The starting design was a 63-residue minibinder whose two helices lay against a mostly helical surface of the target, the UPF0342 protein FC27_GL000006 from Lactobacillaceae.

Target sequence: MNIYDSANKLEQDLRASTEVSDLKLAFEAVKANDLAYKLFDKVQNEQFALQQKQMQGQEITDDDVEQMHKLTDQLQNFQEITNLMEKEKKVDSMMQELNKIISKPIAEIYQC

Starting binder: SRRRRRRRRRRRIEEMAELLMMIARIRAYALIHNGGGPSGLEILREKRAQARRLAEALARRLD

Predicted structure:
């Protein structure tokens, strides 16, 4: 068995995992609520726009801060969004742990 | 009280930051799917750093 056969097996196990399955259902629930999904998209677009301002050296203004707080407060009122955050956090934690496992043999080489 | 108001505002700011970090991770995975650019780990690292920098800028007091 080569290393890439093991990687493909890991993909299959991830796809079947409770954590990834829950994330899939949570994201589908957000998409099914038109108001939540439109607001989610609006927050994503505003986040991108503000990140471009920062990359260009422009300041984040008081108006920018007020607008983003308003949008994120509104978005977090949706139970679908709070559920998505919960499930996504578990997947992120799992992915961080998998990265530590996969990286360990290389990291051990560089320990002085 | 003033202390209670500060704790509620701090919690709201932290919740916003967590939301922005989640959105950054979602975007990173969408970009990794394309496969034509930087490595998946580099994309995730870059999006996390961008979101953290923005969340810090948004954390200042309003009022």
């Amino acid at each position: 068995m080569n290393i890439y056969d093991s990687a493909n097996k890991l993909e299959q196990d991830l796809r079947a995992s409770t954590e990834v399955s829950d994330l899939k259902l949570a994201f589908e629930a957000v998409k099914a609520n038109d108001l939540a999904y439109k607001l989610f998209d609006k927050v994503q677009n505003e986040q991108f726009a503000l990140q471009q301002k920062q990359m260009q050296g422009q300041e984040i203004t008081d108006d920018d801060v007020e607008q983003m707080h308003k949008l994120t407060d509104q978005l977090q009122n949706f139970q679908e969004i709070t559920n998505l955050m919960e499930k996504e956090k578990k997947v992120d934690s799992m992915m961080q742990e998998l990265n530590k496992i996969i990286s360990k043999p290389i990291a051990e080489i560089y320990q002085c | 009280s003033r202390r209670r108001r500060r704790r509620r505002r701090r919690r709201r700011i932290e919740e916003m930051a967590e939301l922005l970090m989640m959105i950054a991770r979602i975007r990173a995975y969408a970009l990794i799917h394309n496969g034509g650019g930087p490595s998946g780990l580099e994309i995730l690292r870059e999006k996390r750093a961008q979101a953290r920098r923005l969340a810090e800028a948004l954390a200042r007091r309003l009022d």

Nothing here was measured: the structures were predicted, and every effect on binding was judged computationally from the modelled interface.

On the binder's first helix, M16, L19, L20, M22 and I23 formed a nonpolar strip across target residues including F40, Q47, T72, L75 and M85. Around it, binder R12, E18 and R25 made salt bridges with target D73, K89 and the E88/D92 pair, respectively. On the second helix, binder L54 sat among target Q47, L50, Q51, Q54 and I60, while binder L58 rested on target V65 and M68. This design was the first lead.

Round 1 swapped L to V at position 19 of the binder, and predicted binding was essentially unchanged. The leucine had touched target T72, L75 and M85, whereas valine kept T72 and M85 and met Q76 in place of L75. A smaller nonpolar side chain seemed adequate here, but the swap was not kept.

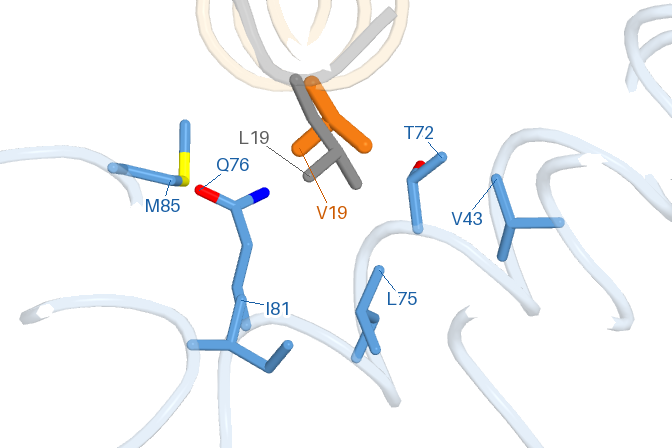
L to V at position 19, with the old side chain in gray, the new one in orange, and target residues including T72, L75, Q76 and M85 in blue. Throughout, dashed lines are the polar contacts of just the one model drawn; the description keeps to bonds found in a majority of the models.

Round 2 tried R to Y at position 27, which performed about like the current lead in silico. The arginine, on the first helix, only grazed target Q44 and F48, and tyrosine grazed Q44 alone. The new ring found no aromatic partner, and the arginine stayed.

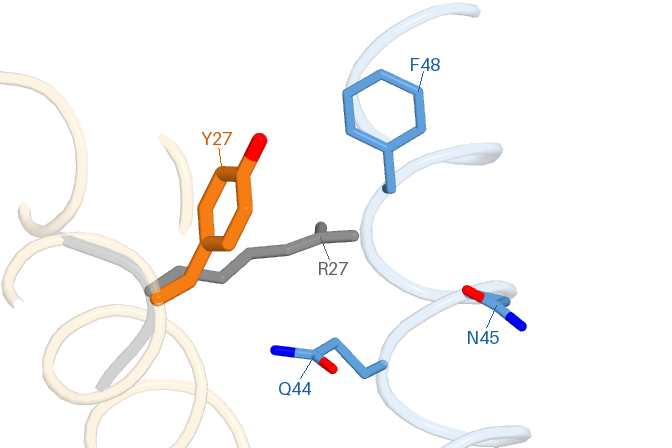
R to Y at position 27, beside target Q44, N45 and F48.

In round 3, R to I at position 12 left the modelled interaction about as strong as before. The salt bridge to target D73 disappeared, and isoleucine leaned on target H69 instead. Either that charge pair was worth little or new contacts, including a salt bridge from binder R61 to target E59, made up for it.

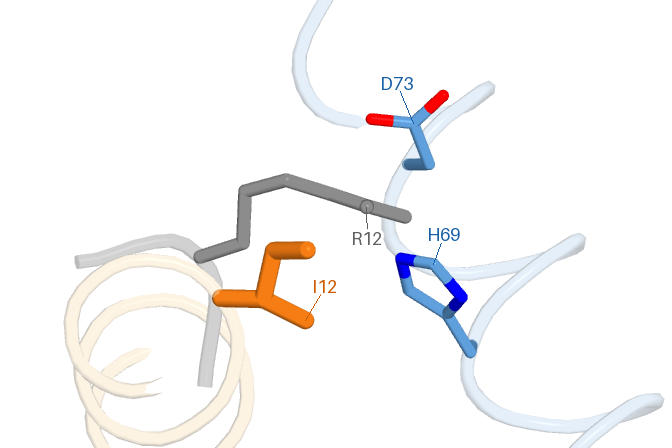
R to I at position 12, with target H69 and D73.

Round 4 combined R to I at position 12 with E to K at position 15, and predicted binding held level. Isoleucine again traded target D73 for H69. On the same helix, lysine kept the glutamate's backbone hydrogen bond with target Q76, a contact apparently indifferent to the charge reversal. Neither swap was adopted.

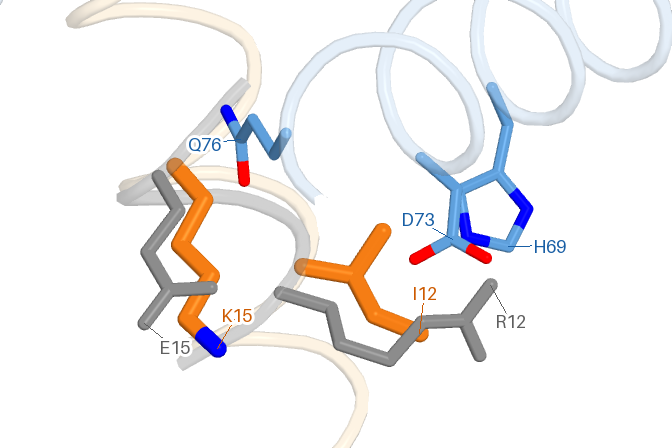
R to I at position 12 and E to K at position 15, near target H69, D73 and Q76.

Round 5 swapped L to Y at position 58, and predicted binding was reduced. Tyrosine still lay on target V65 and M68 but lost the backbone hydrogen bond with H69. One turn away, binder L54 came off target Q51 and Q54, suggesting that the bulkier ring disturbed the seating of the second helix. The starting design remained the current lead.

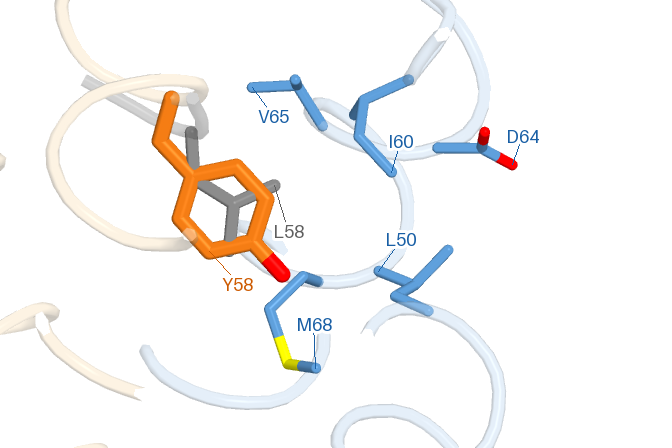
L to Y at position 58, among target L50, I60, D64, V65 and M68.

With K to Q at position 47 in round 6, the modelled interaction got stronger. Neither side chain at this second-helix position made a lasting contact with the target. Nearby, binder Q50 gained a hydrogen bond to target Q51 and contact with target M55. Binder M22 also reached target F40, while binder L20 and I23 let go of target M68 and V43, respectively. The benefit was presumably indirect, by a route the contacts did not reveal. This variant became the current lead.

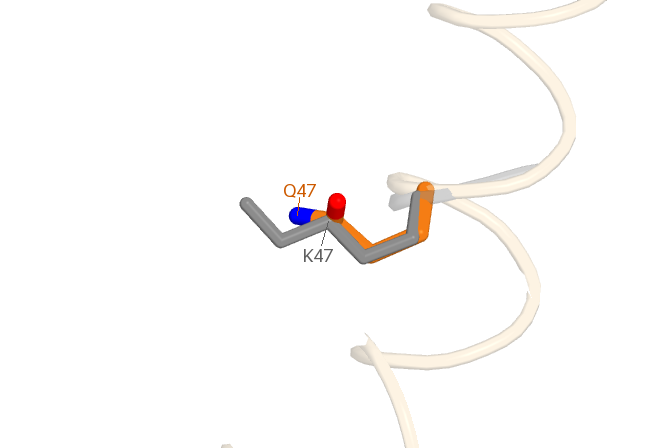
K to Q at position 47, with no target residue near enough to be drawn.

Round 7 paired L to T at position 20 with I to Y at position 23, and predicted binding was much weaker. Threonine stayed against target Q47 but lacked leucine's backbone hydrogen bond to it. Tyrosine retained isoleucine's contacts with target F40, Q44 and Q47, adding V43 and a hydrogen bond to the F40 backbone. Farther off, binder E15 lost its hydrogen bond with target Q76, and binder R53 its packing against target Q54. Polarity or bulk in the nonpolar strip may have been costly, though the two swaps could not be separated.

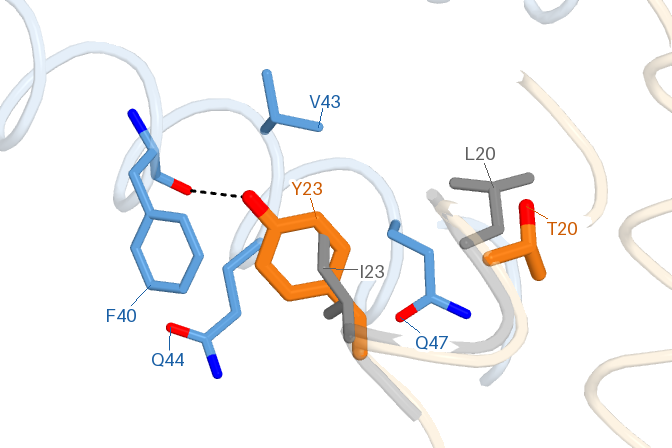
L to T at position 20 and I to Y at position 23, facing target F40, V43, Q44 and Q47.

Round 8, I to V at position 13, made no appreciable difference to predicted binding. Both side chains merely brushed target H69 from the first helix, so the missing methyl group probably had little to do there.

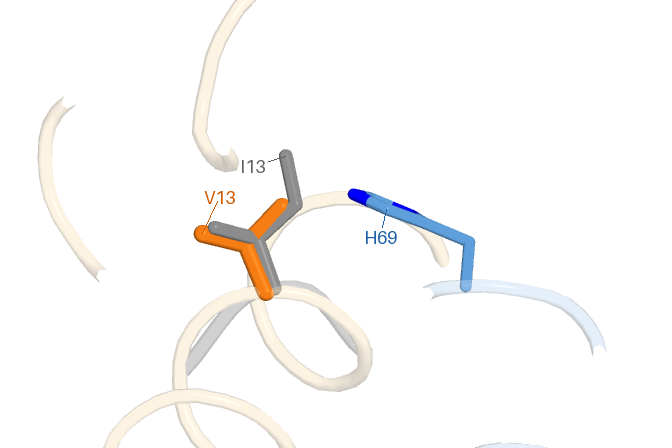
I to V at position 13, next to target H69.

Round 9 introduced R to Y at position 53 and A to V at position 57, and the pair underperformed the current lead in silico. On the second helix, tyrosine still touched target Q54 but gave up the hydrogen bonds arginine had made there. Valine rested on target I60, as alanine had. Binder Q50 also lost its hydrogen bond to target Q51 and its contact with target M55. These losses plausibly outweighed some new packing by the first helix.

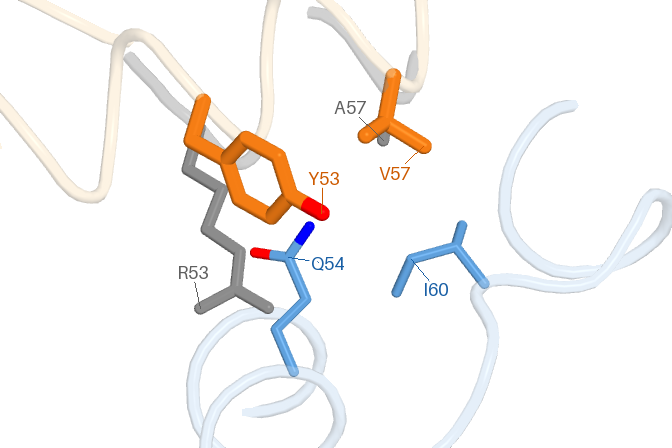
R to Y at position 53 and A to V at position 57, with target Q54 and I60.

In round 10, L to N at position 20 and A to H at position 51 sharply reduced predicted binding. Binder L20 had packed against and hydrogen-bonded with target Q47, and binder A51 had sat just within reach of target Q47 and Q51. The variant could not be placed reliably, so its contacts were unknown. An amide in the nonpolar strip and a ring crowding the alanine's space were both possible causes.

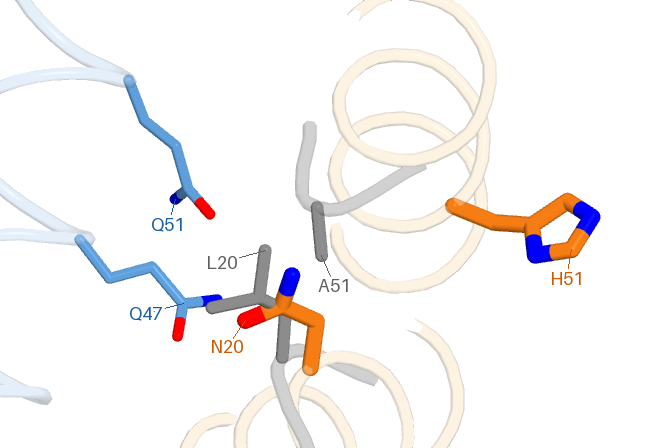
L to N at position 20 and A to H at position 51, overlaid on the earlier design's pose beside target Q47 and Q51.

Round 11 swapped E to A at position 18, and predicted binding was about the same. In the current lead this glutamate only skimmed target M85 and K89, and alanine kept a faint contact with M85. The salt bridge seen in the starting design therefore looked dispensable.

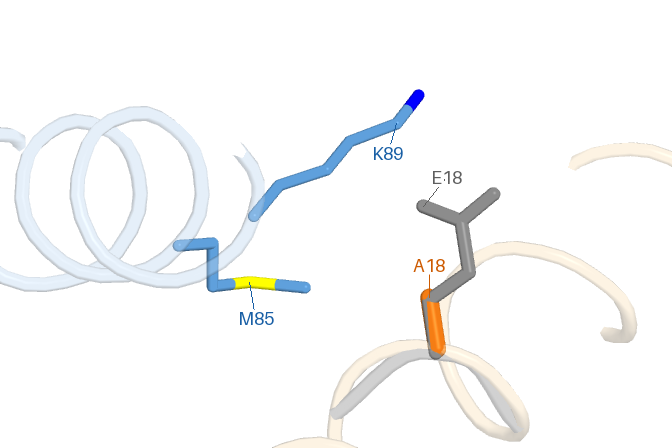
E to A at position 18, near target M85 and K89.

After L to Y at position 19 in round 12, the modelled interaction got weaker. Tyrosine kept target L75 and M85 but exchanged T72 for Q76. Binder M22 lost target F40, and binder Q50 lost its hydrogen bond to target Q51. Since valine had been tolerated, this site seemed to suit a modest aliphatic group better than a large ring with a polar tip.

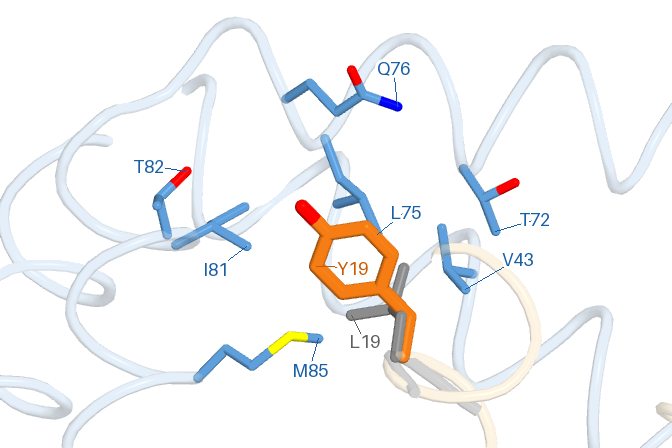
L to Y at position 19, among target residues including T72, L75, Q76 and M85.

Round 13 brought I to V at position 26 and L to V at position 54, and predicted binding was weaker. On the first helix, V26 settled against target F40, which isoleucine had hardly reached. On the second, V54 held target L50 and Q51 and the backbone hydrogen bond with Q54, but no longer packed against target Q47, Q54 or I60. The shorter reach at position 54 seemed the likelier cause, although neither swap was tested alone.

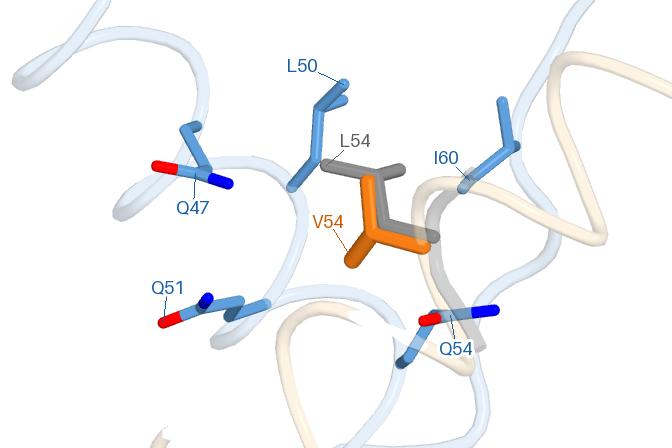
L to V at position 54, surrounded by target Q47, L50, Q51, Q54 and I60.

Round 14 tested R to A at position 48, leaving predicted binding effectively unchanged. The second helix lost its salt bridge to target D92, and alanine made no stable contact in its place. Binder R25 also paired with target D92, which may have made R48 redundant.

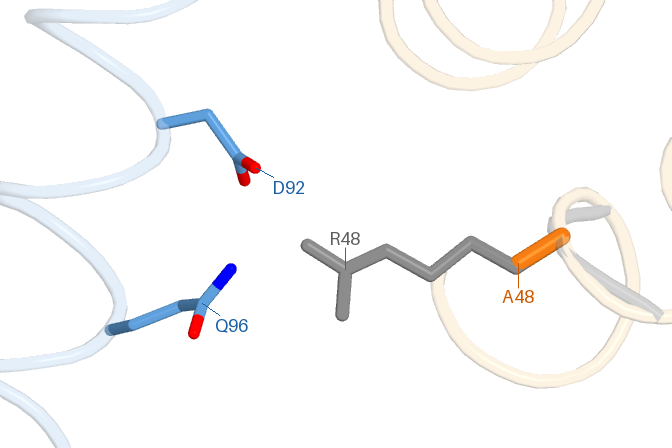
R to A at position 48, with target D92 and Q96.

Round 15 swapped R to E at position 48, and the variant roughly matched the current lead in silico. The salt bridge gave way to a negative charge close to target D92. That even this was tolerated suggested a peripheral site, perhaps screened by water. The arginine was retained.

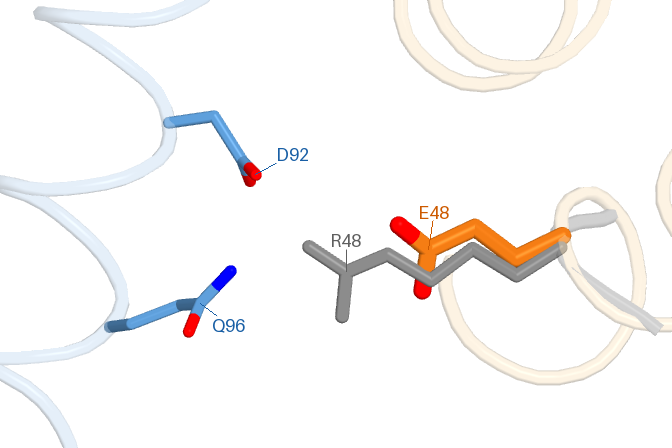
R to E at position 48, with target D92 and Q96.

In round 16, L to S at position 54 made the modelled interaction far weaker. Leucine had filled the space between target Q47, L50, Q51, Q54 and I60, and with serine no dependable binding arrangement emerged. A small hydroxyl side chain presumably could not replace that nonpolar bulk. As a lone swap, it tied the loss directly to position 54.

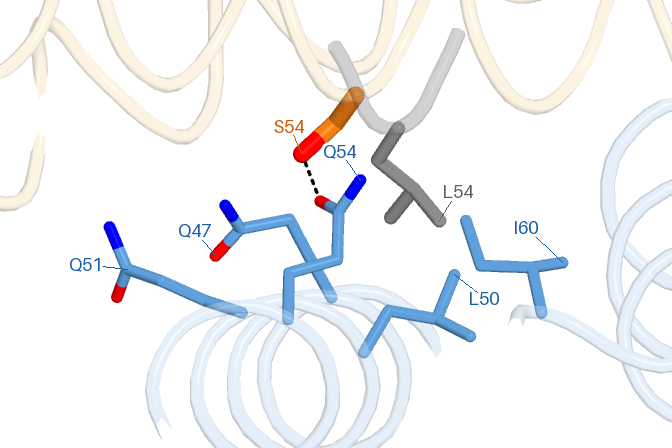
L to S at position 54, with target Q47, L50, Q51, Q54 and I60.

Round 17 joined M to H at position 22 with R to Y at position 53, and predicted binding was greatly reduced. Methionine had spanned target F40, L84, M85 and E88. Histidine kept target M85, touched K89 and hydrogen-bonded to E88, but left the nonpolar F40 and L84. Tyrosine again lacked the hydrogen bonds with target Q54. The drop exceeded that of round 9, which shared the tyrosine, hinting that the flexible methionine mattered without isolating its role.

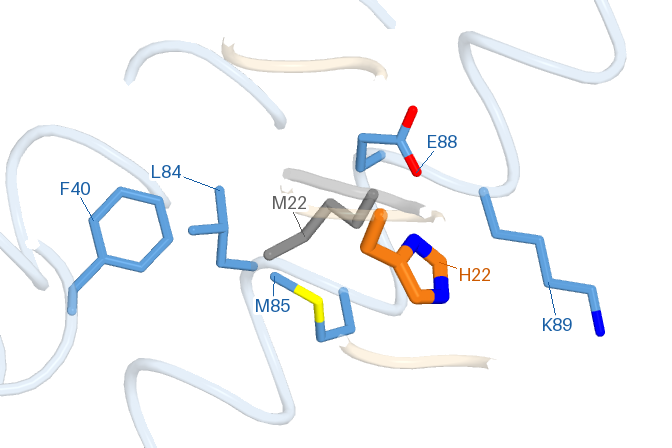
M to H at position 22, among target F40, L84, M85, E88 and K89.

Round 18 combined L to V at position 20 with P to G at position 38, and predicted binding was improved. Valine preserved leucine's packing and backbone hydrogen bond with target Q47. Position 38, in the binder's connecting loop, had no persistent target contact before or after. A more compact side chain or a more flexible loop might have helped the helices settle, but the contacts did not explain the gain. Both swaps were carried forward.

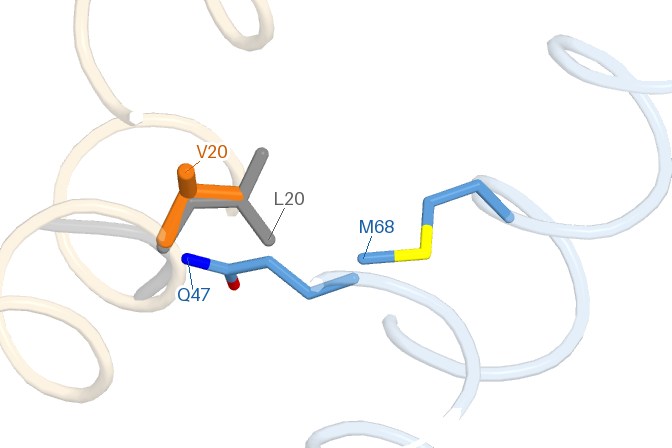
L to V at position 20, beside target Q47 and M68.

That variant was the best overall, carrying L to V at position 20, P to G at position 38 and K to Q at position 47. It far outperformed the starting design in silico, and its interface was predicted with confidence.

Final binder: SRRRRRRRRRRRIEEMAELVMMIARIRAYALIHNGGGGSGLEILREQRAQARRLAEALARRLD

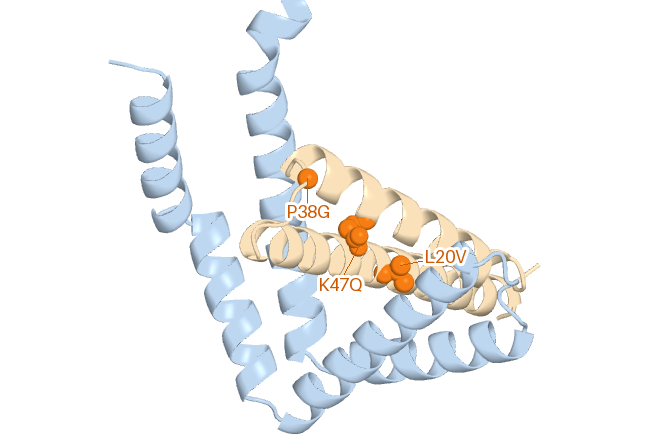
The whole final complex, with the target in pale blue, the binder in pale orange and the side chains that differ from the start as orange spheres.

Overall, the predictions favored a binder that met this target with nonpolar side chains from both helices. The clearest preference was leucine at position 54, filling the site around target L50 and I60. Leucine at 58 and leucine or valine at 19 were preferred to tyrosine. Paired swaps pointed, less certainly, to methionine at 22 and isoleucine at 23 against target F40, an aliphatic residue at 20 against target Q47, and arginine at 53 beside target Q54. Glutamine at binder position 47 helped without steady target contact, and glycine at 38 was favored together with valine at 20. The charges at binder positions 12, 15, 18 and 48 could be changed with little predicted effect. The predictions argued against shrinking position 54, placing bulky rings at 19 or 58 and, more tentatively, putting polar side chains at 20, 22, 23 or 51.